How does a nanobody grip a site that mixes oily helix surfaces with charged side chains and a stretch of strand and loop? Covering nonpolar surface is generally favorable, but polar groups that lose their water need new partners. The target here is a Helicobacter pylori protein annotated as Myosin-3, or possibly one domain of it.

Target sequence: MEVKDRLNFNFVATTHSAMDLIASVLSDSKYYLESLYNRASQELSDKRSDKGEKLAELFDLLFEYIKDSKFERLKEPSAYDHSCKTLYPEQNTSQKMRRVVLRGYMYDKKIACYTIVDMGS

Starting nanobody: QLQLVESGGGLVQAGGSMRLSCAASGFTDTMIIGWHRQAPGKQRELVAKIDDTRPDYDDSVKGRFTISRDNTKNTVYLQMNSLKVEDTAVYYCAAVDLGADGISGYWGQGTQVTVSS

The predicted pose of the binder on its target:
Amino acid sequence: MEVKDRLNFNFVATTHSAMDLIASVLSDSKYYLESLYNRASQELSDKRSDKGEKLAELFDLLFEYIKDSKFERLKEPSAYDHSCKTLYPEQNTSQKMRRVVLRGYMYDKKIACYTIVDMGS
Amino acid sequence: QLQLVESGGGLVQAGGSMRLSCAASGFTDTMIIGWHRQAPGKQRELVAKIDDTRPDYDDSVKGRFTISRDNTKNTVYLQMNSLKVEDTAVYYCAAVDLGADGISGYWGQGTQVTVSS
């Protein structure tokens, strides 16, 4: 009820599906994706937390629902580069990259959120 | 606490057909249910999704795959026809729900589809 009323009020004057409404929310409020990315990054960097992977999975899922072509997912890097940031601040960016933790994205051809990588050391 | 369980995967020859099922503990009318796939060495990609009103498909599967939803059985199906070797992947069911407290996402554990030439 609350979600249905809020969606009908906030987004569309005509008949729409849940797919159209979520695409509108994600596009109109680019804040939502940035906020989710920031929460995921914070939890992923907390060695005591196991919530970061679930938030990263939610980010990956929701990114597929954006219809606005200004949002572009960054390609998975093969090594640390200008599009990356380290999972832990102390990690050495000259080491071999262990894994990509959360792929970033561009908005309007500029990096909005960096790709988070684990350098292993 | 939505639980999603995929089934129906396996081995099939190119040109063949297969139907995947995604059984849920319950679907609401604010949910969008989708099938995603991940081939070896590739990124997971959305293949098809459906809500209360309509399906939507990635261009790579249009005309070959059909997504459908049976709310009485809380099940979403992916009918895959004219299968190609490049359709080989682990297929994941996912749900996105628009709640009062925000957007929720759920994943199944996946089912392997292998298309042999």

All structures and binding changes here come from computation, not measurement. Numbering runs sequentially along each chain, with no antibody scheme. Each mutant is compared with its parent, the best design so far.

## Mutant 1

Can I order G99S+A100P without worrying about losing binding?

Prediction: Yes, binding is expected to hold steady. In the binder's CDR3, position 99 has no lasting target contact as either glycine or serine. Ala100 makes a backbone hydrogen bond to target Arg6, whereas Pro100 only brushes target Leu7, so that bond appears dispensable. The parent stays.

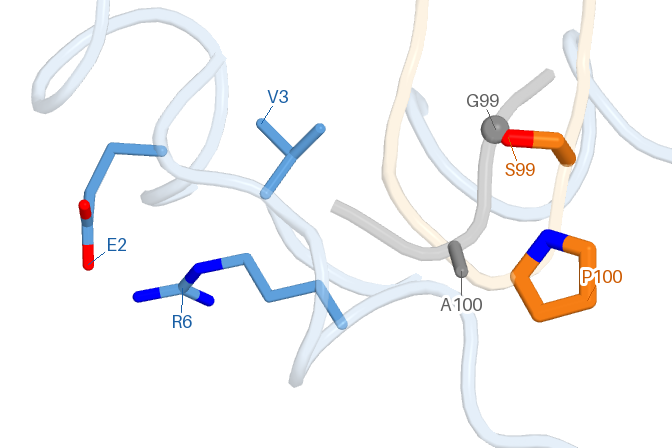
A100P+G99S near target Glu2, Val3 and Arg6, with old side chains gray, new ones orange and target residues blue. Here and below, any dashes link polar atoms that lie close in one sampled model; the discussion ignores those that don't recur across predictions.

## Mutant 2

Which binds more tightly, T30N+D51Y+T53D+G99N or the parent?

Prediction: The parent, by a wide computed margin. Its CDR2 Asp51 hydrogen-bonds to target Ser17 and the backbone of Ala18 and Met19, while its Thr53 rests on Ser17. Binder Thr30 and Gly99 make little or no contact. The mutant has no reliable placement, but bulky Tyr51 plausibly cannot replace a compact carboxylate at the start of a helix.

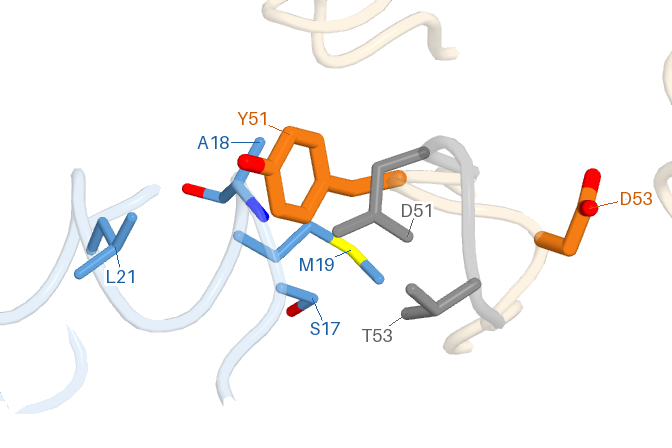
D51Y+T53D overlaid on the parent's pose, near target Ser17, Ala18 and Met19.

## Mutant 3

Quick check on G34I+Y106W: gain, loss or wash?

Prediction: A large modelled loss. In the parent, CDR1 Gly34 grazes target Tyr65, and CDR3 Tyr106 grazes target Leu61. These light contacts do not explain why the mutant finds no convincing fit. Position 34 may lack room for a branched side chain, though the tryptophan could also contribute.

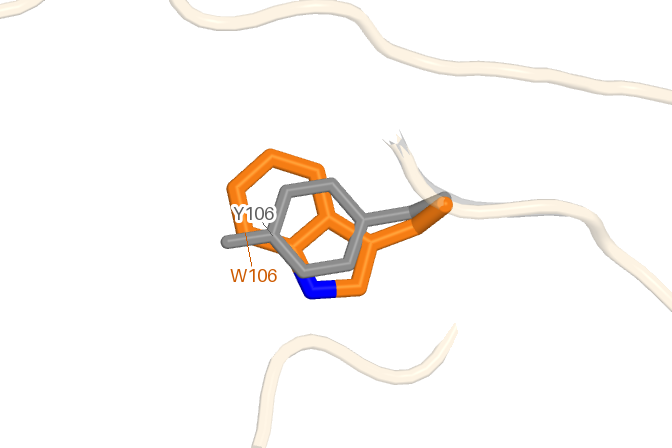
Y106W overlaid on the parent's pose, with no target residue close enough to draw.

## Mutant 4

Might R54N+S104W bind more poorly?

Prediction: Yes, much poorer binding is expected. The parent's CDR2 Arg54 hydrogen-bonds to target Ser17, lies against Met19 and forms a salt bridge with Asp20. Asparagine is shorter and uncharged. In CDR3, a large indole replaces Ser104, which skims target Leu58. Either lost contacts or crowding could be responsible, and no dependable complex emerges to distinguish them.

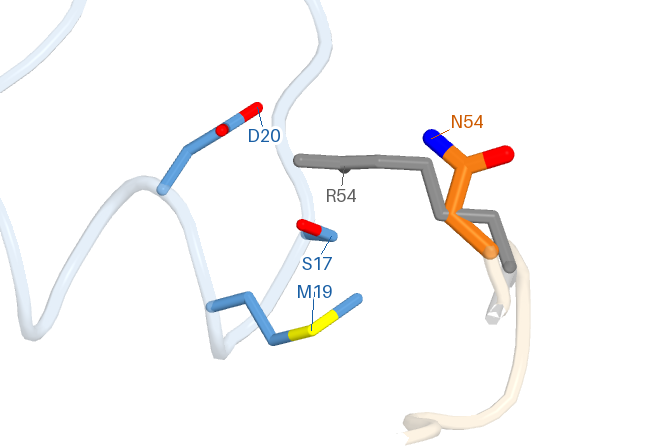
R54N overlaid on the parent's pose, near target Ser17, Met19 and Asp20.

## Mutant 5

Should G99H+G105M be considered a downgrade from the parent?

Prediction: Yes, a severe predicted downgrade, with no settled binding mode. The parent's Gly99 has no steady partner, but its Gly105 lies just against target Leu58 and Leu61. Methionine suits leucines chemically, yet if CDR3 passes close to the helix here, it may have nowhere to go.

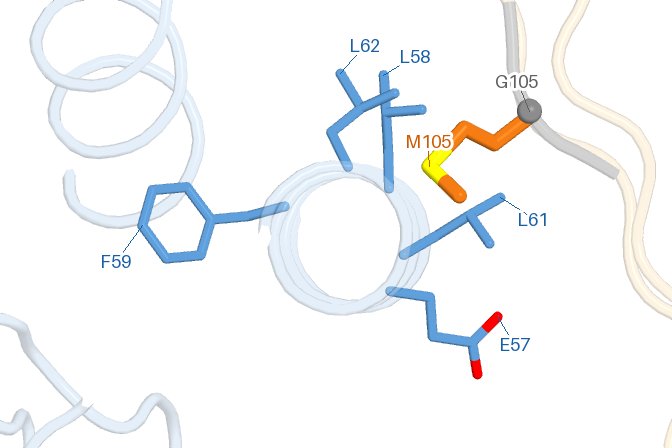
G105M overlaid on the parent's pose, near target Leu58, Leu61 and Leu62.

## Mutant 6

Can I order T53V+R54S+D56S+G99S without risking binding?

Prediction: Yes, computed binding stays about level. In CDR2, Val53 keeps threonine's contact with target Ser17, and Ser56 keeps aspartate's with target Met19. Ser54 gives up arginine's hydrogen bond and salt bridge, and binder Ala94 leaves target Leu61.

Meanwhile, Ser99 comes within reach of target Lys4 and Phe9. Binder Ala100 and Asp101 form backbone hydrogen bonds with target Phe9 and Leu7, respectively, and Asp101 gains a salt bridge to Lys4. Gains and losses may cancel. Arg54 thus looks replaceable, which shifts suspicion in mutant 4 toward Trp104. The parent stays.

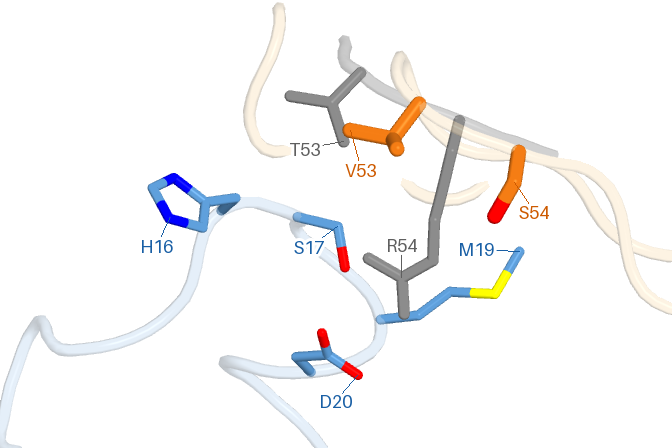
R54S+T53V near target His16, Ser17, Met19 and Asp20.

## Mutant 7

Compare D51L+L98H with the parent: which holds the target more tightly?

Prediction: The parent is expected to, by far. Leucine at binder position 51 cannot supply aspartate's hydrogen bonds to target Ser17, Ala18 and Met19. Conversely, polar histidine replaces CDR3 Leu98, which nestles against target Leu21 and Ile22. Both look chemically mismatched, but the mutant cannot be placed with confidence and neither replacement is isolated.

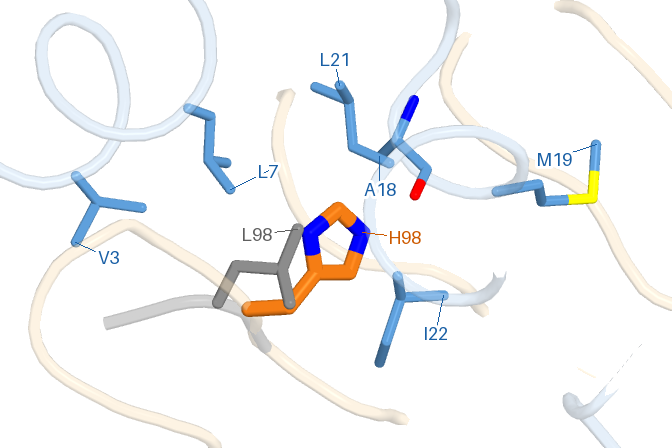
L98H overlaid on the parent's pose, near target Leu7, Leu21 and Ile22.

## Mutant 8

Is R54K+V96Y+G99E+A100Y a gain, a loss or a wash?

Prediction: A heavy computed loss, without a credible complex. The parent's CDR3 Val96 sits among target Ile22, Leu61, Leu62 and Tyr65, a hydrophobic hollow probably too tight for tyrosine. Lys54 retains the charge that pairs with target Asp20, while Glu99 adds charge at a free position and Tyr100 adds bulk near target Arg6. Any of these may share the blame.

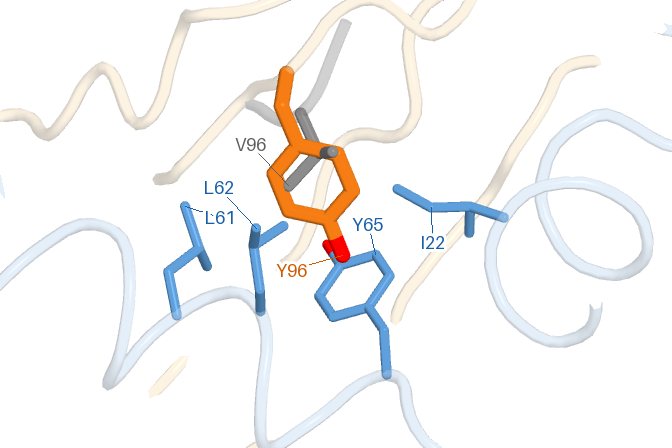
V96Y overlaid on the parent's pose, among target Ile22, Leu61, Leu62 and Tyr65.

## Mutant 9

Might G99S+A100S be expected to bind more poorly?

Prediction: No, it is predicted to bind better. Binder position 100 trades its bond to target Arg6 for a backbone-to-backbone hydrogen bond with Phe9, and Ser99 now lightly meets target Lys4, Phe9 and Phe11. Binder Leu98 gains packing against target Phe11, while Asp101 pairs with target Lys4 and bonds to the Leu7 backbone. Binder Ala94 loses target Leu61.

The new bonds use backbone atoms and neighboring residues, so the serines probably act through the shape of CDR3. This mutant becomes the parent.

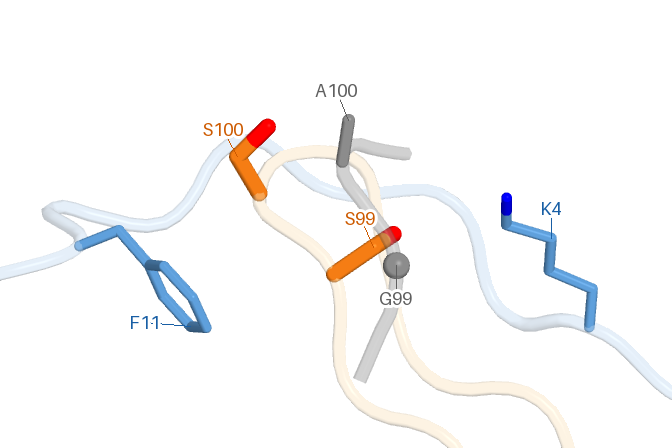
A100S+G99S near target Lys4 and Phe11, with the earlier binder overlaid on the mutant's pose.

## Mutant 10

Should D56Y+S100A count as a downgrade?

Prediction: Yes, a large modelled downgrade. Binder position 56 only grazes target Met19 before and after. Ala100 loses the backbone bond to target Phe9, binder Gly102 loses its own to target Leu7, and binder Ile103 shifts from Phe9 to Leu7. Binder Ala94 regains target Leu61.

Loosened CDR3 pairing is a likely cause. However, Ala100 does make the Phe9 bond in mutant 6, so alanine alone may not explain the drop. The parent keeps both serines.

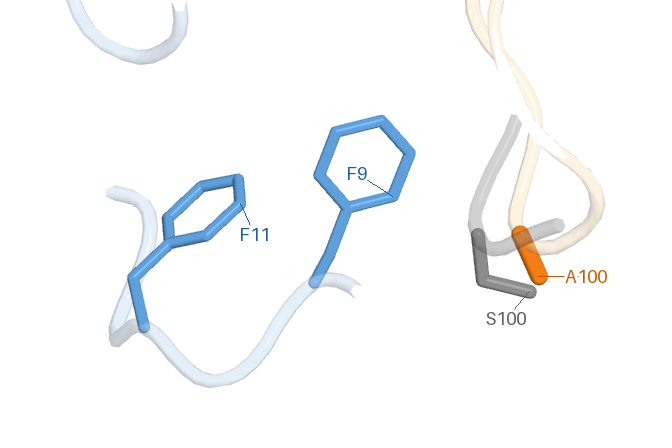
S100A near target Phe9 and Phe11.

## Mutant 11

Can I order V96W+G102Y+S104W+Y106N without fear of losing binding?

Prediction: No, binding is expected to fall steeply. In the parent's CDR3, Val96 fits against target Leu61, Leu62 and Tyr65, and Gly102 bonds to the target Leu7 backbone. Its Ser104 and Tyr106 rest on target Lys4 and Glu2, respectively. No trustworthy arrangement emerges for the mutant, perhaps because the new aromatic rings overfill a closely fitted loop.

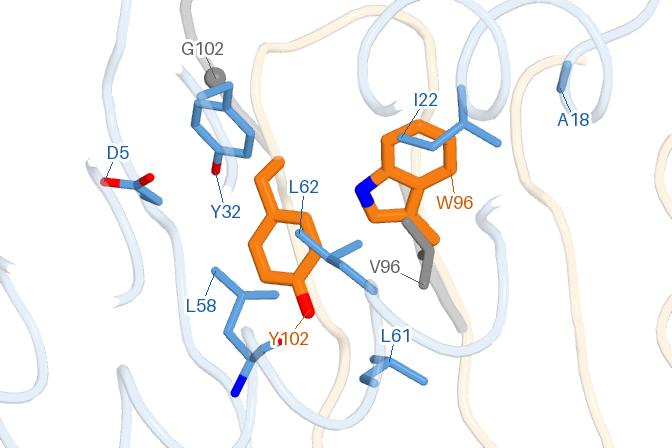
V96W+G102Y overlaid on the parent's pose, near target Asp5, Ile22, Leu61 and Leu62.

## Mutant 12

Between M31W+G34I+A95L+Y106R and the parent, which binds more tightly?

Prediction: The model strongly favors the parent and leaves the mutant's placement uncertain. Binder Met31, Gly34 and Ala95 only skim target Ala18, Tyr65 and Leu61, respectively, and each is enlarged. Arg106 could in principle complement target Glu2, where Tyr106 rests. G34I also appears in mutant 3, which suggests, without proving, that position 34 should stay small.

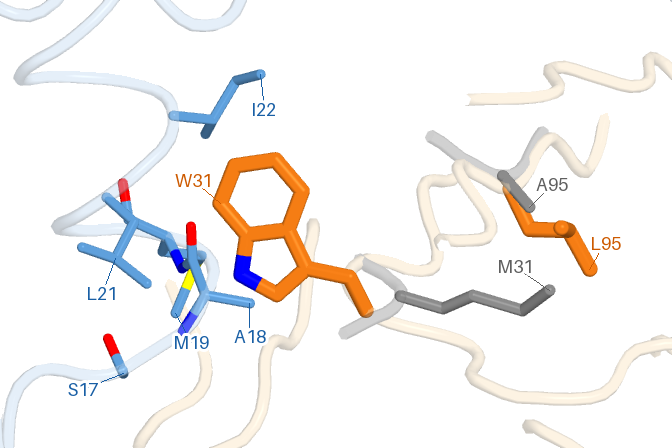
M31W+A95L overlaid on the parent's pose, near target Ala18, Met19, Leu21 and Ile22.

## Mutant 13

Quick check on D51N+G102Y: gain, loss or wash?

Prediction: A large predicted loss, with no well-defined complex. Asparagine preserves the size of binder Asp51 but removes a charge suited to the backbone NH groups of target Ala18 and Met19. Binder Gly102 may need a conformation unfavorable for tyrosine to bond with target Leu7. Either explanation could suffice.

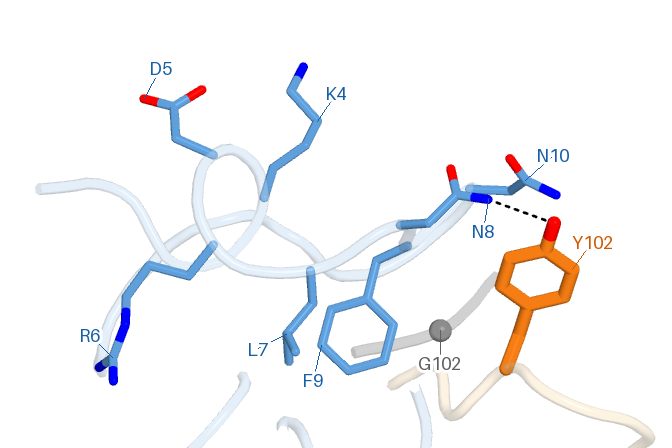
G102Y beside the target stretch from Lys4 to Asn10.

## Mutant 14

Might I32F+S99R+G102L+G105T bind less well?

Prediction: Yes, far weaker binding is expected. The parent's CDR1 Ile32 fits among target Ala18, Met19, Ile22 and Tyr65, where phenylalanine may be too large. Arg99 puts positive charge at a position near target Lys4. Binder Gly102 and Gly105 pair with the backbones of target Leu7 and Val3, and side chains could distort that pairing. Without a reliable mutant structure, these remain inferences.

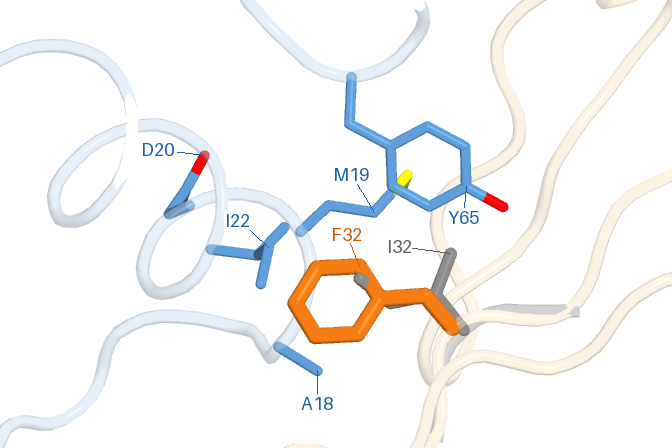
I32F overlaid on the parent's pose, near target Ala18, Met19, Ile22 and Tyr65.

## Mutant 15

Is P55W+D56V+A95V+S100M a downgrade from the parent?

Prediction: Yes, a steep computed downgrade, and the nanobody docks differently. Binder positions 55 and 56 lose their faint contact with target Met19, and position 95 drifts from target Leu61 to Leu21. Met100 lacks serine's backbone bond to target Phe9 and merely brushes Arg39. With the whole pose changed, no single replacement can be blamed.

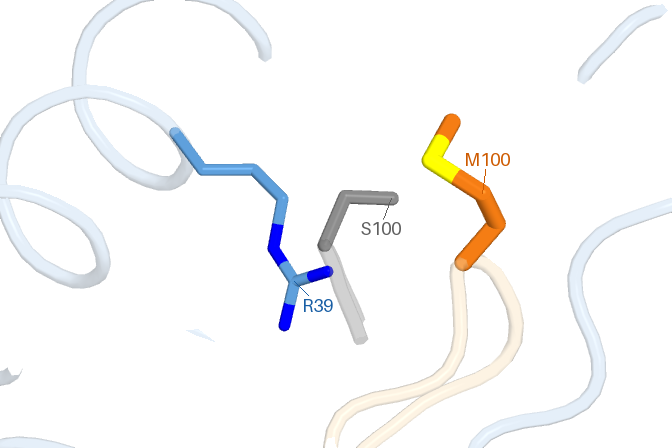
S100M near target Arg39, with the earlier binder overlaid on the mutant's pose.

## Mutant 16

Can I order D52L+T53V+R54S+P55T without worrying about losing binding?

Prediction: Yes, binding is expected to improve greatly. In CDR2, Asp52 has no steady partner, whereas Leu52 covers target Ala18 and Met19. Position 53 moves from target Ser17 to Met19. Ser54 and Thr55 make no lasting contact, so arginine's salt bridge to target Asp20 goes, as does its possible repulsion with target Lys67.

Elsewhere, binder Thr30 settles on target Ala18, and binder Gly34 and His36 hydrogen-bond to target Tyr65. Binder Ile32 releases target Ala18, Met19 and Ile22.

Since T53V+R54S also occurs in the neutral mutant 6, nonpolar packing by Leu52 is an attractive explanation, though it is never tested alone. All four replacements are kept.

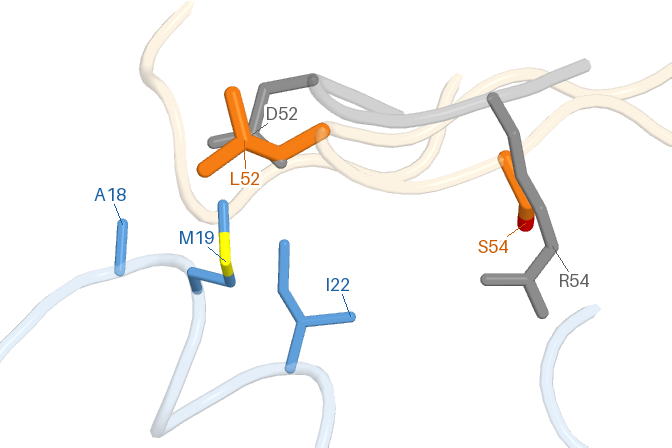
R54S+D52L near target Ala18, Met19 and Ile22, with the earlier binder overlaid on the mutant's pose.

## What the target asks for

The best design overall is mutant 16, carrying D52L+T53V+R54S+P55T+G99S+A100S. Its interface is confidently modelled, and its predicted binding is far better than the starting nanobody's.

Final sequence: QLQLVESGGGLVQAGGSMRLSCAASGFTDTMIIGWHRQAPGKQRELVAKIDLVSTDYDDSVKGRFTISRDNTKNTVYLQMNSLKVEDTAVYYCAAVDLSSDGISGYWGQGTQVTVSS

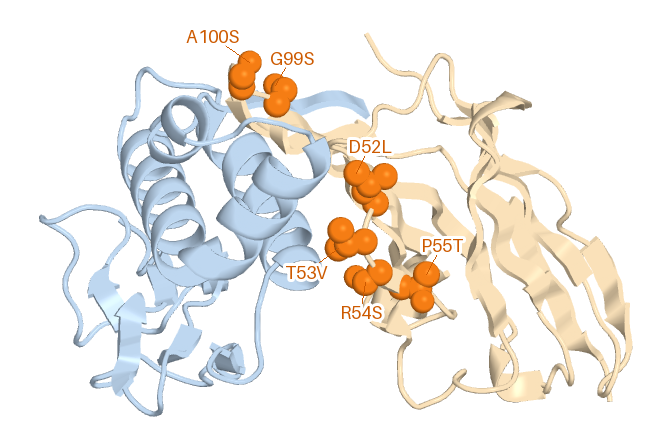
The final complex, with the target pale blue, the binder pale orange and side chains that differ from the start as orange spheres.

The predictions favor medium-sized aliphatic side chains against the target's helices: binder Leu52 and Val53 at target Met19, Val96 at target Leu61 and Tyr65, Leu98 at target Val25, and Ile103 among target Leu7, Leu58 and Leu62. Target Tyr65 is a hub, taking packing from binder Ile32 and Leu46 and hydrogen bonds from binder His36 and the backbones of Gly34 and Ala94.

They also favor a CDR3 that can lay its backbone along the target's N-terminal segment, with serines at 99 and 100 and glycines at 102 and 105. In the final model, binder Gly105 and the nearby framework Trp107 pair with target Val3 and Met1. The salt bridge from binder position 54 appears expendable. Asp51 is safer kept, since every mutant replacing it fares badly, although it ends up packing against target Ile22 without its earlier hydrogen bonds.

With the caution that all replacements come in groups, the predictions argue against aromatic rings at binder positions 32, 96 and 104, and against added bulk at Gly34, Gly102 and Gly105.